The target was a bacterial isopropylmalate/homocitrate/citramalate synthase.

Target sequence: MKGVEIVKAYYNSFNQKDWQGMLDLLDENIRHESNQGDVRVGKEKFTAFLQKMDESYEETLTDMVFLAEETGTRVAVEFVVNGIYKKGEEGLPEAHGQTYVLPAGAFLEVKDGKITRVTTYYNLTLWIELVSK

Starting nanobody (VHH), numbered sequentially along the chain: QVQLQESGGGLVQAGGSLRLSCAASGTINSGNRLGWYRQAPGKEREFVATIIPLDIVNYADSVKGRFTISRDNAKNTVYLQMNSLKPEDTAVYYCAVGLGIFGGDYYWGQGTQVTVSS

Structure prediction before any mutation:
Amino acid sequence: MKGVEIVKAYYNSFNQKDWQGMLDLLDENIRHESNQGDVRVGKEKFTAFLQKMDESYEETLTDMVFLAEETGTRVAVEFVVNGIYKKGEEGLPEAHGQTYVLPAGAFLEVKDGKITRVTTYYNLTLWIELVSK
Amino acid sequence: QVQLQESGGGLVQAGGSLRLSCAASGTINSGNRLGWYRQAPGKEREFVATIIPLDIVNYADSVKGRFTISRDNAKNTVYLQMNSLKPEDTAVYYCAVGLGIFGGDYYWGQGTQVTVSS
């Protein structure tokens, strides 16, 4: 149960745009990755990711369901991303404030009261379709 | 773990055509940004073209209508067809792969020289 409570606090901080609150729950060597194959290690790279997300997107997670295995060190979460695409970049569709609703999920690892891994799963092709209208 | 190798560069007269190829050693499946960049002597590396899922393509204004990016997922290869070449297209052309939408590093090839003579 400790792992689940830490993960709940992490996503609550995300929904409140409390980036420092998220960072305080992370291990110094946090492994941050997605199903697209990108990987960032450490709080410095995680902080840069949050800054980019804050500039380009406004996202709120809803319908969150948290699952944990018996030891509570591995946590899964499913949710719906409700977002606004605020600012584009090279090679992506232009941003003009499009909204999107996207099913997603994550798998997390918790050790010694800190999150050591976050792997976020999302459908990139669906996102592109939704923001290209 | 994507390694990229460009080929197809060379010397061509203005108005001519070249086709660049970029072979990848890892997967470049859907979900990745595939692109071409170029760097002329004394200038910063600049964007040329990208292709993303649903075959959505983007081009730099300077190459629109002359260059075409494409990919062959079965061969794990991305292409740049360059037509109506101009001396200002002279540069080292780099293949690039970005994983995910945000915050990830690009993987770069070694580059291939394109020289357009007047």

All complexes were modelled, and the binding outcomes drawn from them are predictions, not measurements.

Benchmarked against the starting nanobody, the N58F mutant ranked higher for predicted binding. In CDR2, N58 had only grazed target G91 and L92, whereas the phenylalanine lay against both and reached P93. A flat, nonpolar ring probably suited this glycine-leucine-proline loop better than a short polar amide did. N58F was kept, and this mutant became the reference, the best design so far.

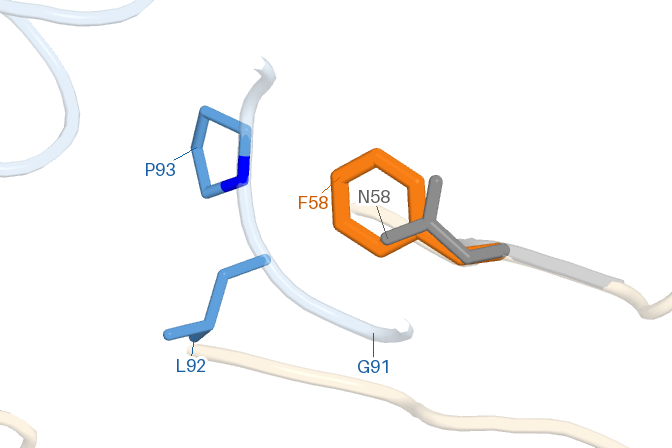
N58F beside target G91, L92 and P93, with the old side chain in gray, the new one in orange and target residues in blue. These views use one predicted model apiece and draw its polar contacts as dashes; some don't hold up in repeat predictions, and the text doesn't count them.

Mutant G100N behaved in the model as a binder about equivalent to the reference. The CDR3 glycine had made marginal contact with target Q36 and Y122, while the asparagine rested on D38 and hydrogen-bonded to it. Binder F102 gained contact with target L124, but binder L99 lost target G37. The new hydrogen bond may only have repaid the cost of stripping water from its polar partners. The replacement was not kept.

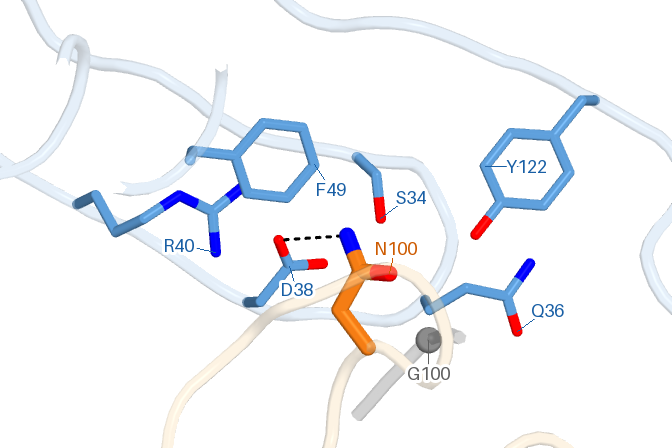
G100N with target S34, Q36, D38, R40, F49 and Y122.

When T50Y was made, predicted binding fell steeply. T50 in CDR2 had sat against target G91. The mutant could not be placed reliably on the target, so its contacts could not explain the loss. One possibility is that the target loop approached too closely to leave room for a tyrosine ring. T50 was retained.

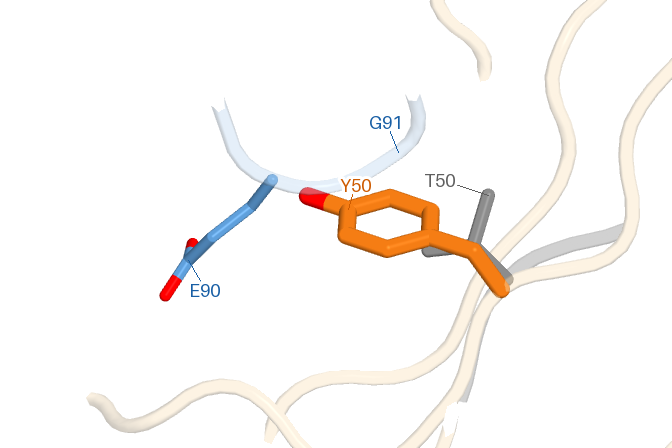
T50Y with target E90 and G91.

For P53V, the computed comparison with the reference came out worse. The CDR2 proline had contacted target L124 and I128 on a helix. Valine kept I128 but exchanged L124 for T125, and binder F102 lost its contact with target W127. A side chain branched close to the backbone may have altered how the nanobody sat on this helix. Proline stayed.

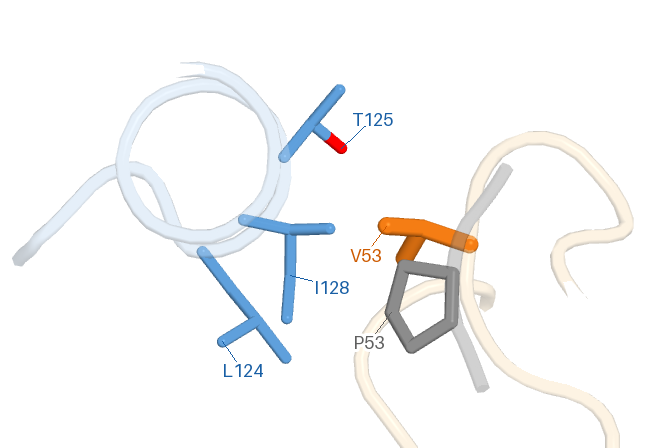
P53V with target L124, T125 and I128.

Set against the reference, G100Y ranked higher for predicted binding. Where glycine had offered almost no contact, tyrosine lay along target strand residues D38, V39 and R40, and the pose shifted. Binder P53 reached target Q36, and binder F58 reached target I128. Binder R33 traded its salt bridge with target E89 for a hydrogen bond to the E90 backbone, while framework F47 left target E90 and G91. Covering more of the strand than asparagine had apparently outweighed these losses. G100Y joined N58F in the reference.

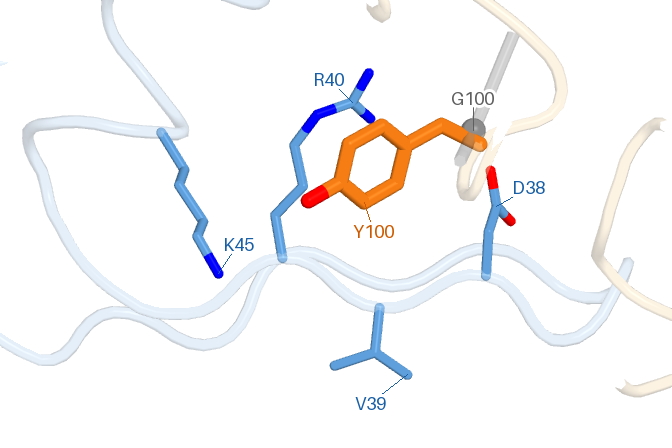
G100Y with target D38, V39, R40 and K45, the previous binder superimposed on the new pose.

The double mutant R33Y+I101V was modelled as a severely compromised binder. In CDR1, Y33 lost the arginine's hydrogen bond to the target E90 backbone and found no stable partner. In CDR3, I101 had contacted target Q36 and L124 and formed a backbone hydrogen bond to D38, but in the shifted pose V101 met target L92 and W127 instead. Binder F47 and T50 gained contacts around target G91, while binder Y100 lost target V39 and R40. Partial release of the strand may have caused the decline, though this mutant could not separate the two replacements. Neither was adopted here.

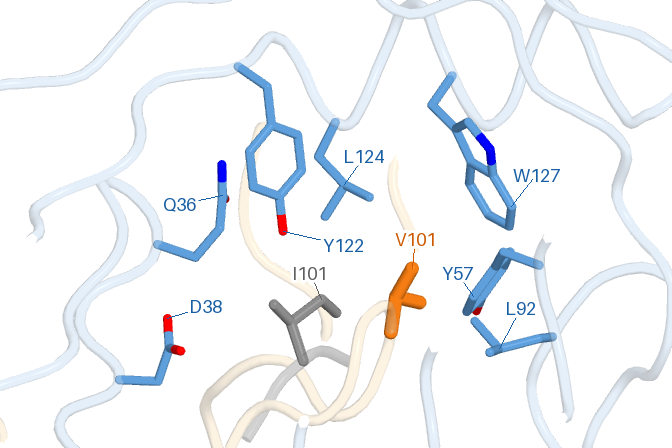
I101V with target Q36, D38, Y57, L92, Y122, L124 and W127.

With I56F in place, predicted binding stayed about level. This CDR2 position moved its contact from target L124 to T125 and I128, binder L54 took over L124, and binder Y100 lost target V39. The larger ring seemed to redistribute contacts along the helix without improving the fit, and the reference was unchanged.

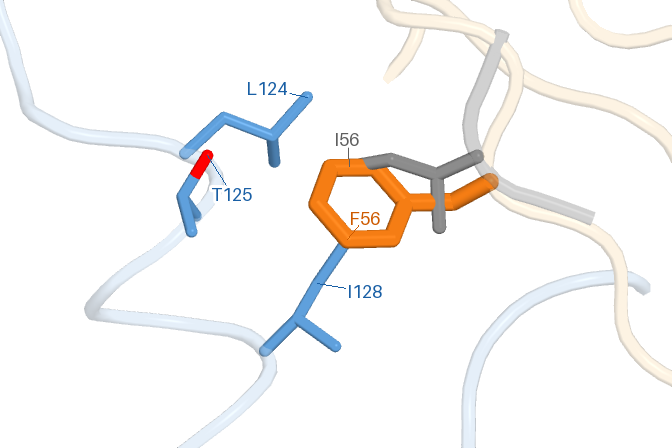
I56F with target L124, T125 and I128.

For S30P+R33L, the prediction was worse than for the reference. In CDR1, S30 had brushed target Q36, and proline made no lasting contact. L33 leaned on target L92, but its side chain could not hydrogen-bond to the E90 backbone. The pose shifted: binder N29 bonded to the target Q36 backbone and binder F47 returned to target E90 and G91, while binder P53, F58 and Y100 lost target Q36, I128 and V39, respectively. Either the lost arginine or a stiffened loop could have been responsible, and both replacements were dropped.

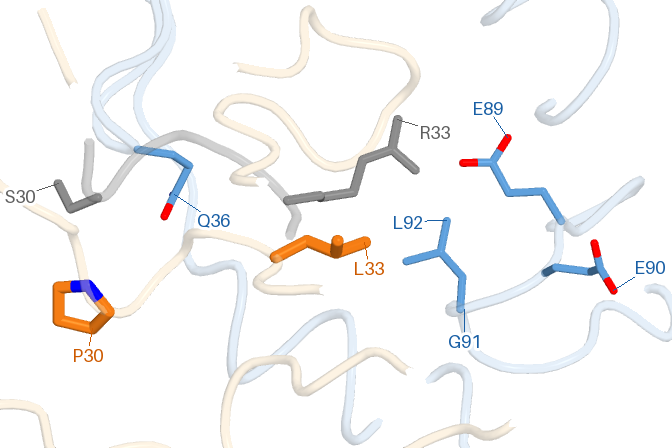
S30P+R33L with target Q36, E89, E90, G91 and L92.

Compared with the reference, P53L ranked about equally for predicted binding. Leucine kept the proline's contact with target Q36 but not L124. Hydrogen bonds appeared from binder N32 to target D38 and from binder T50 to the target G91 backbone, perhaps offsetting packing lost by binder F58 and Y100. Proline was therefore not essential, although leucine was tested in a different pose from valine. P53L was not carried forward.

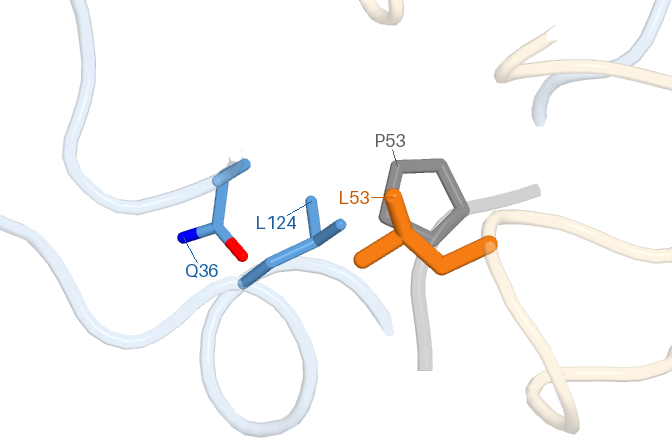
P53L with target Q36 and L124.

Mutant L99K was predicted to bind much as the reference did. The CDR3 leucine had only skimmed target D38, and lysine brought a positive charge near target K45. Binder I52 and I56 gained contacts on the target helix, while binder Y100 lost target V39. The position was probably exposed enough for water to soften the repulsion. L99 remained.

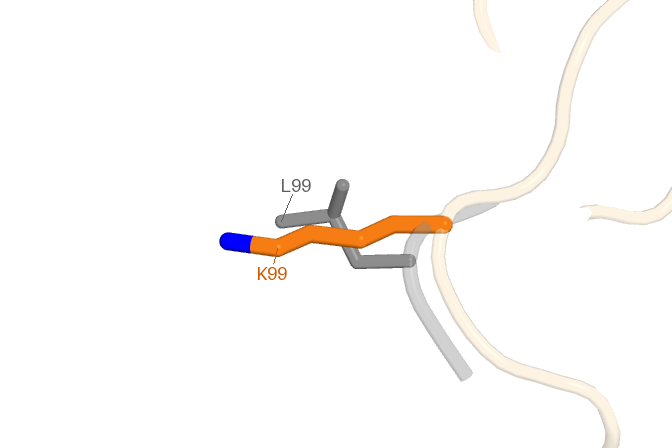
L99K, with no target residue near enough to be drawn.

When G98A+I101V was introduced into CDR3, predicted binding went up. Neither glycine nor alanine at position 98 held a stable target contact. V101 reproduced the isoleucine's contacts with target Q36 and L124 and its backbone hydrogen bond to D38, so the contacts did not explain the gain. Alanine may have restrained the loop, or valine may have fitted more easily, but neither was tested alone. The result did suggest that R33Y had been the main liability in R33Y+I101V. G98A and I101V both entered the reference.

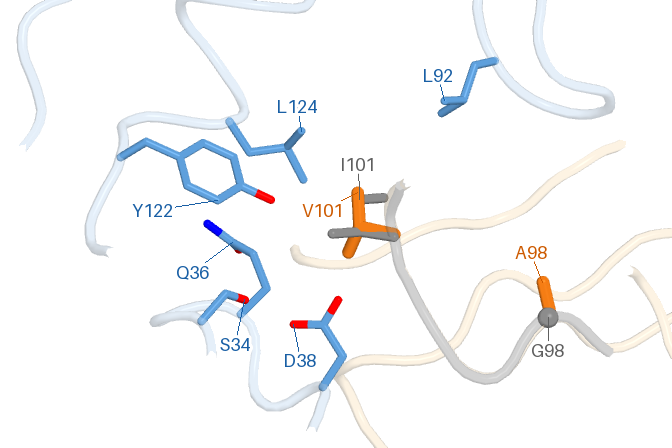
G98A+I101V with target S34, Q36, D38, L92, Y122 and L124.

F58H came out far worse than the reference in the prediction. Phenylalanine had spanned target P93 and I128, whereas histidine made no persistent contact, and binder P53 also lost target Q36. Together with the earlier result for asparagine, this suggested that the patch favored a large nonpolar surface, which a smaller, more polar ring could not supply. F58 was retained.

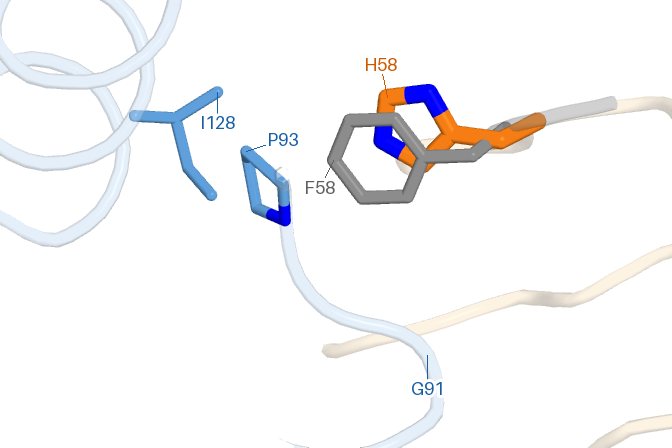
F58H with target G91, P93 and I128.

Benchmarked against the reference, F102L ranked lower for predicted binding. The CDR3 phenylalanine had nestled among target M53, Y57, L92, Y122, L124 and W127, with its backbone hydrogen-bonded to R40. Leucine kept only Y122 and W127, and neighbouring binder G103 also lost its backbone bond to target R40. A restored salt bridge between binder R33 and target E89 did not compensate. Leucine probably underfilled this hydrophobic, aromatic-rich pocket, and it was not kept.

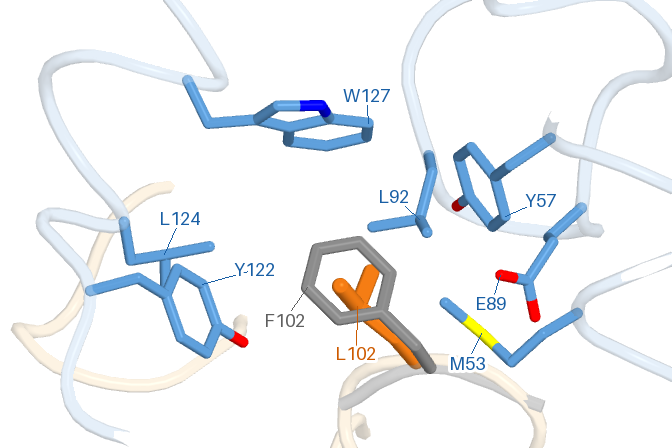
F102L with target M53, Y57, E89, L92, Y122, L124 and W127.

Mutant G104Y behaved in the model as a much poorer binder. The CDR3 glycine had lightly touched target R40 and E89. Tyrosine packed against E89, and binder R33 regained its salt bridge with that residue, so the contacts gave no clear reason for the loss. The loop may have needed a backbone conformation that glycine adopts more readily than other residues. G104 stayed.

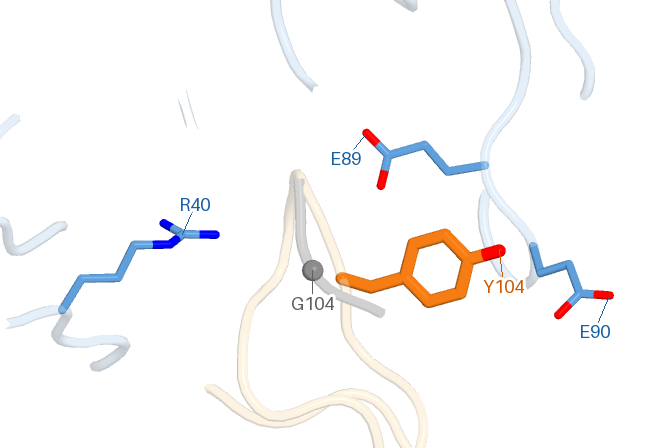
G104Y with target R40, E89 and E90.

With L99K+G103D, predicted binding went down. K99 again lay near the like charge of target K45. In CDR3, the G103 backbone had hydrogen-bonded to target R40 and E89. Aspartate kept the E89 bond, exchanged the R40 bond for a salt bridge and touched target K52. Despite some added packing elsewhere, binder V101 lost target Q36 and its backbone bond to D38. Since L99K alone had been neutral in an earlier reference, G103D was the likelier cause, perhaps by pulling CDR3 out of line with the strand. The pair was discarded.

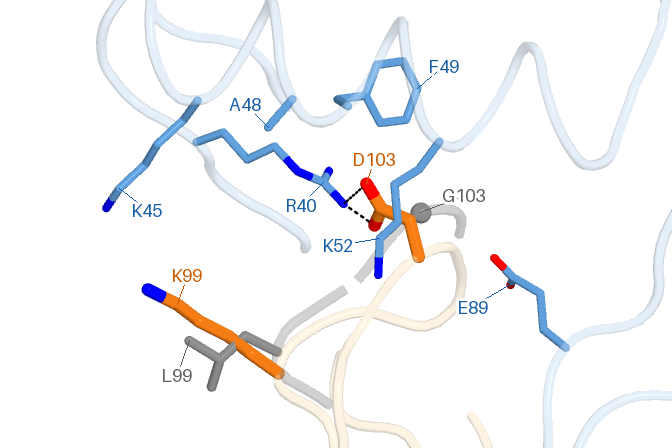
L99K+G103D with target R40, K45, A48, F49, K52 and E89.

For R33K, the computed outcome was about equivalent to the reference. Lysine preserved the hydrogen bond to the target E90 backbone and the contact with L92, and added G91. Framework Y37 gained a hydrogen bond to target E90, while binder I52 and V101 lost target L92 and L124, respectively. Either long, positively charged donor appeared to suit this acidic loop, and R33 was left in place.

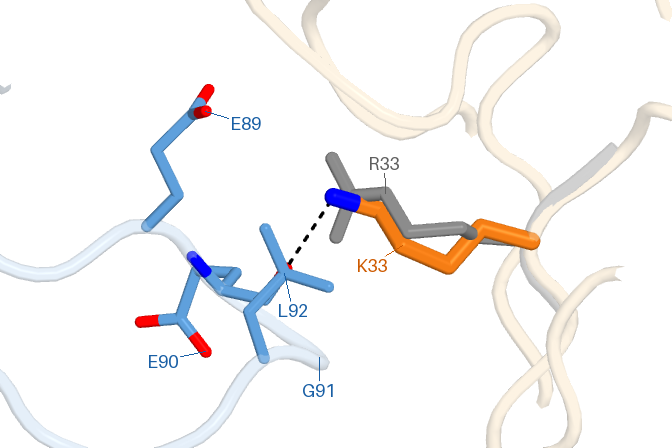
R33K with target E89, E90, G91 and L92.

Relative to the reference, G103K ranked far lower for predicted binding. No dependable pose emerged, leaving the fate of the backbone bonds to target R40 and E89 unknown. Lysine may have been repelled by target R40 and K52. However, the aspartate-containing mutant had also declined, so a need for glycine's small size or flexibility would fit both results. G103 was retained.

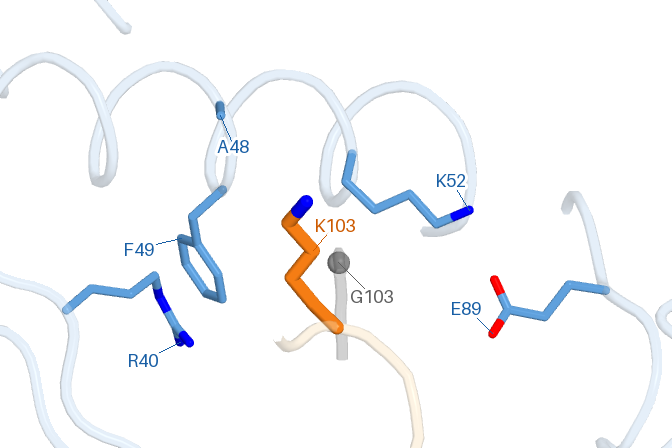
G103K with target R40, A48, F49, K52 and E89.

The best design overall carried N58F+G98A+G100Y+I101V and ranked far above the starting nanobody for predicted binding, with a confidently modelled interface.

Final sequence: QVQLQESGGGLVQAGGSLRLSCAASGTINSGNRLGWYRQAPGKEREFVATIIPLDIVFYADSVKGRFTISRDNAKNTVYLQMNSLKPEDTAVYYCAVALYVFGGDYYWGQGTQVTVSS

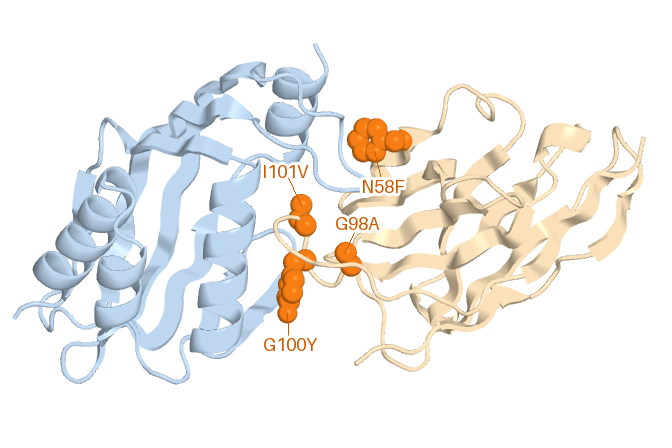
The whole final complex, with the target in pale blue, the binder in pale orange and side chains that differ from the start as orange spheres.

The predictions favored a binder whose CDR3 followed the target's D38 to R40 strand and filled the adjacent hydrophobic pocket. This meant a broad aromatic side chain at binder position 100, a compact aliphatic one at 101 (favored together with alanine at 98), phenylalanine at 102 and glycines at 103 and 104, with backbone hydrogen bonds from positions 101 to 103 intact. Outside CDR3, they favored a nonpolar ring at 58 against target P93 and I128, a long cationic donor at 33 for the target E90 backbone, and a small residue at 50 beside target G91. Binder D105 also formed a salt bridge with target K52, and binder Y37 and Y106 contacted target E90, but these positions were not varied.

Binder positions 56 and 99 tolerated the single replacements tried without gain, and 53 accepted leucine but, in an earlier pose, not valine. The predictions disfavored bulk at 50, polar residues at 58, a smaller side chain at 102, and the mutants that replaced the glycines at 103 and 104 or removed the charge at 33. An added salt bridge or hydrogen bond did not improve predicted binding when it came at the expense of the fit along the strand or within the pocket.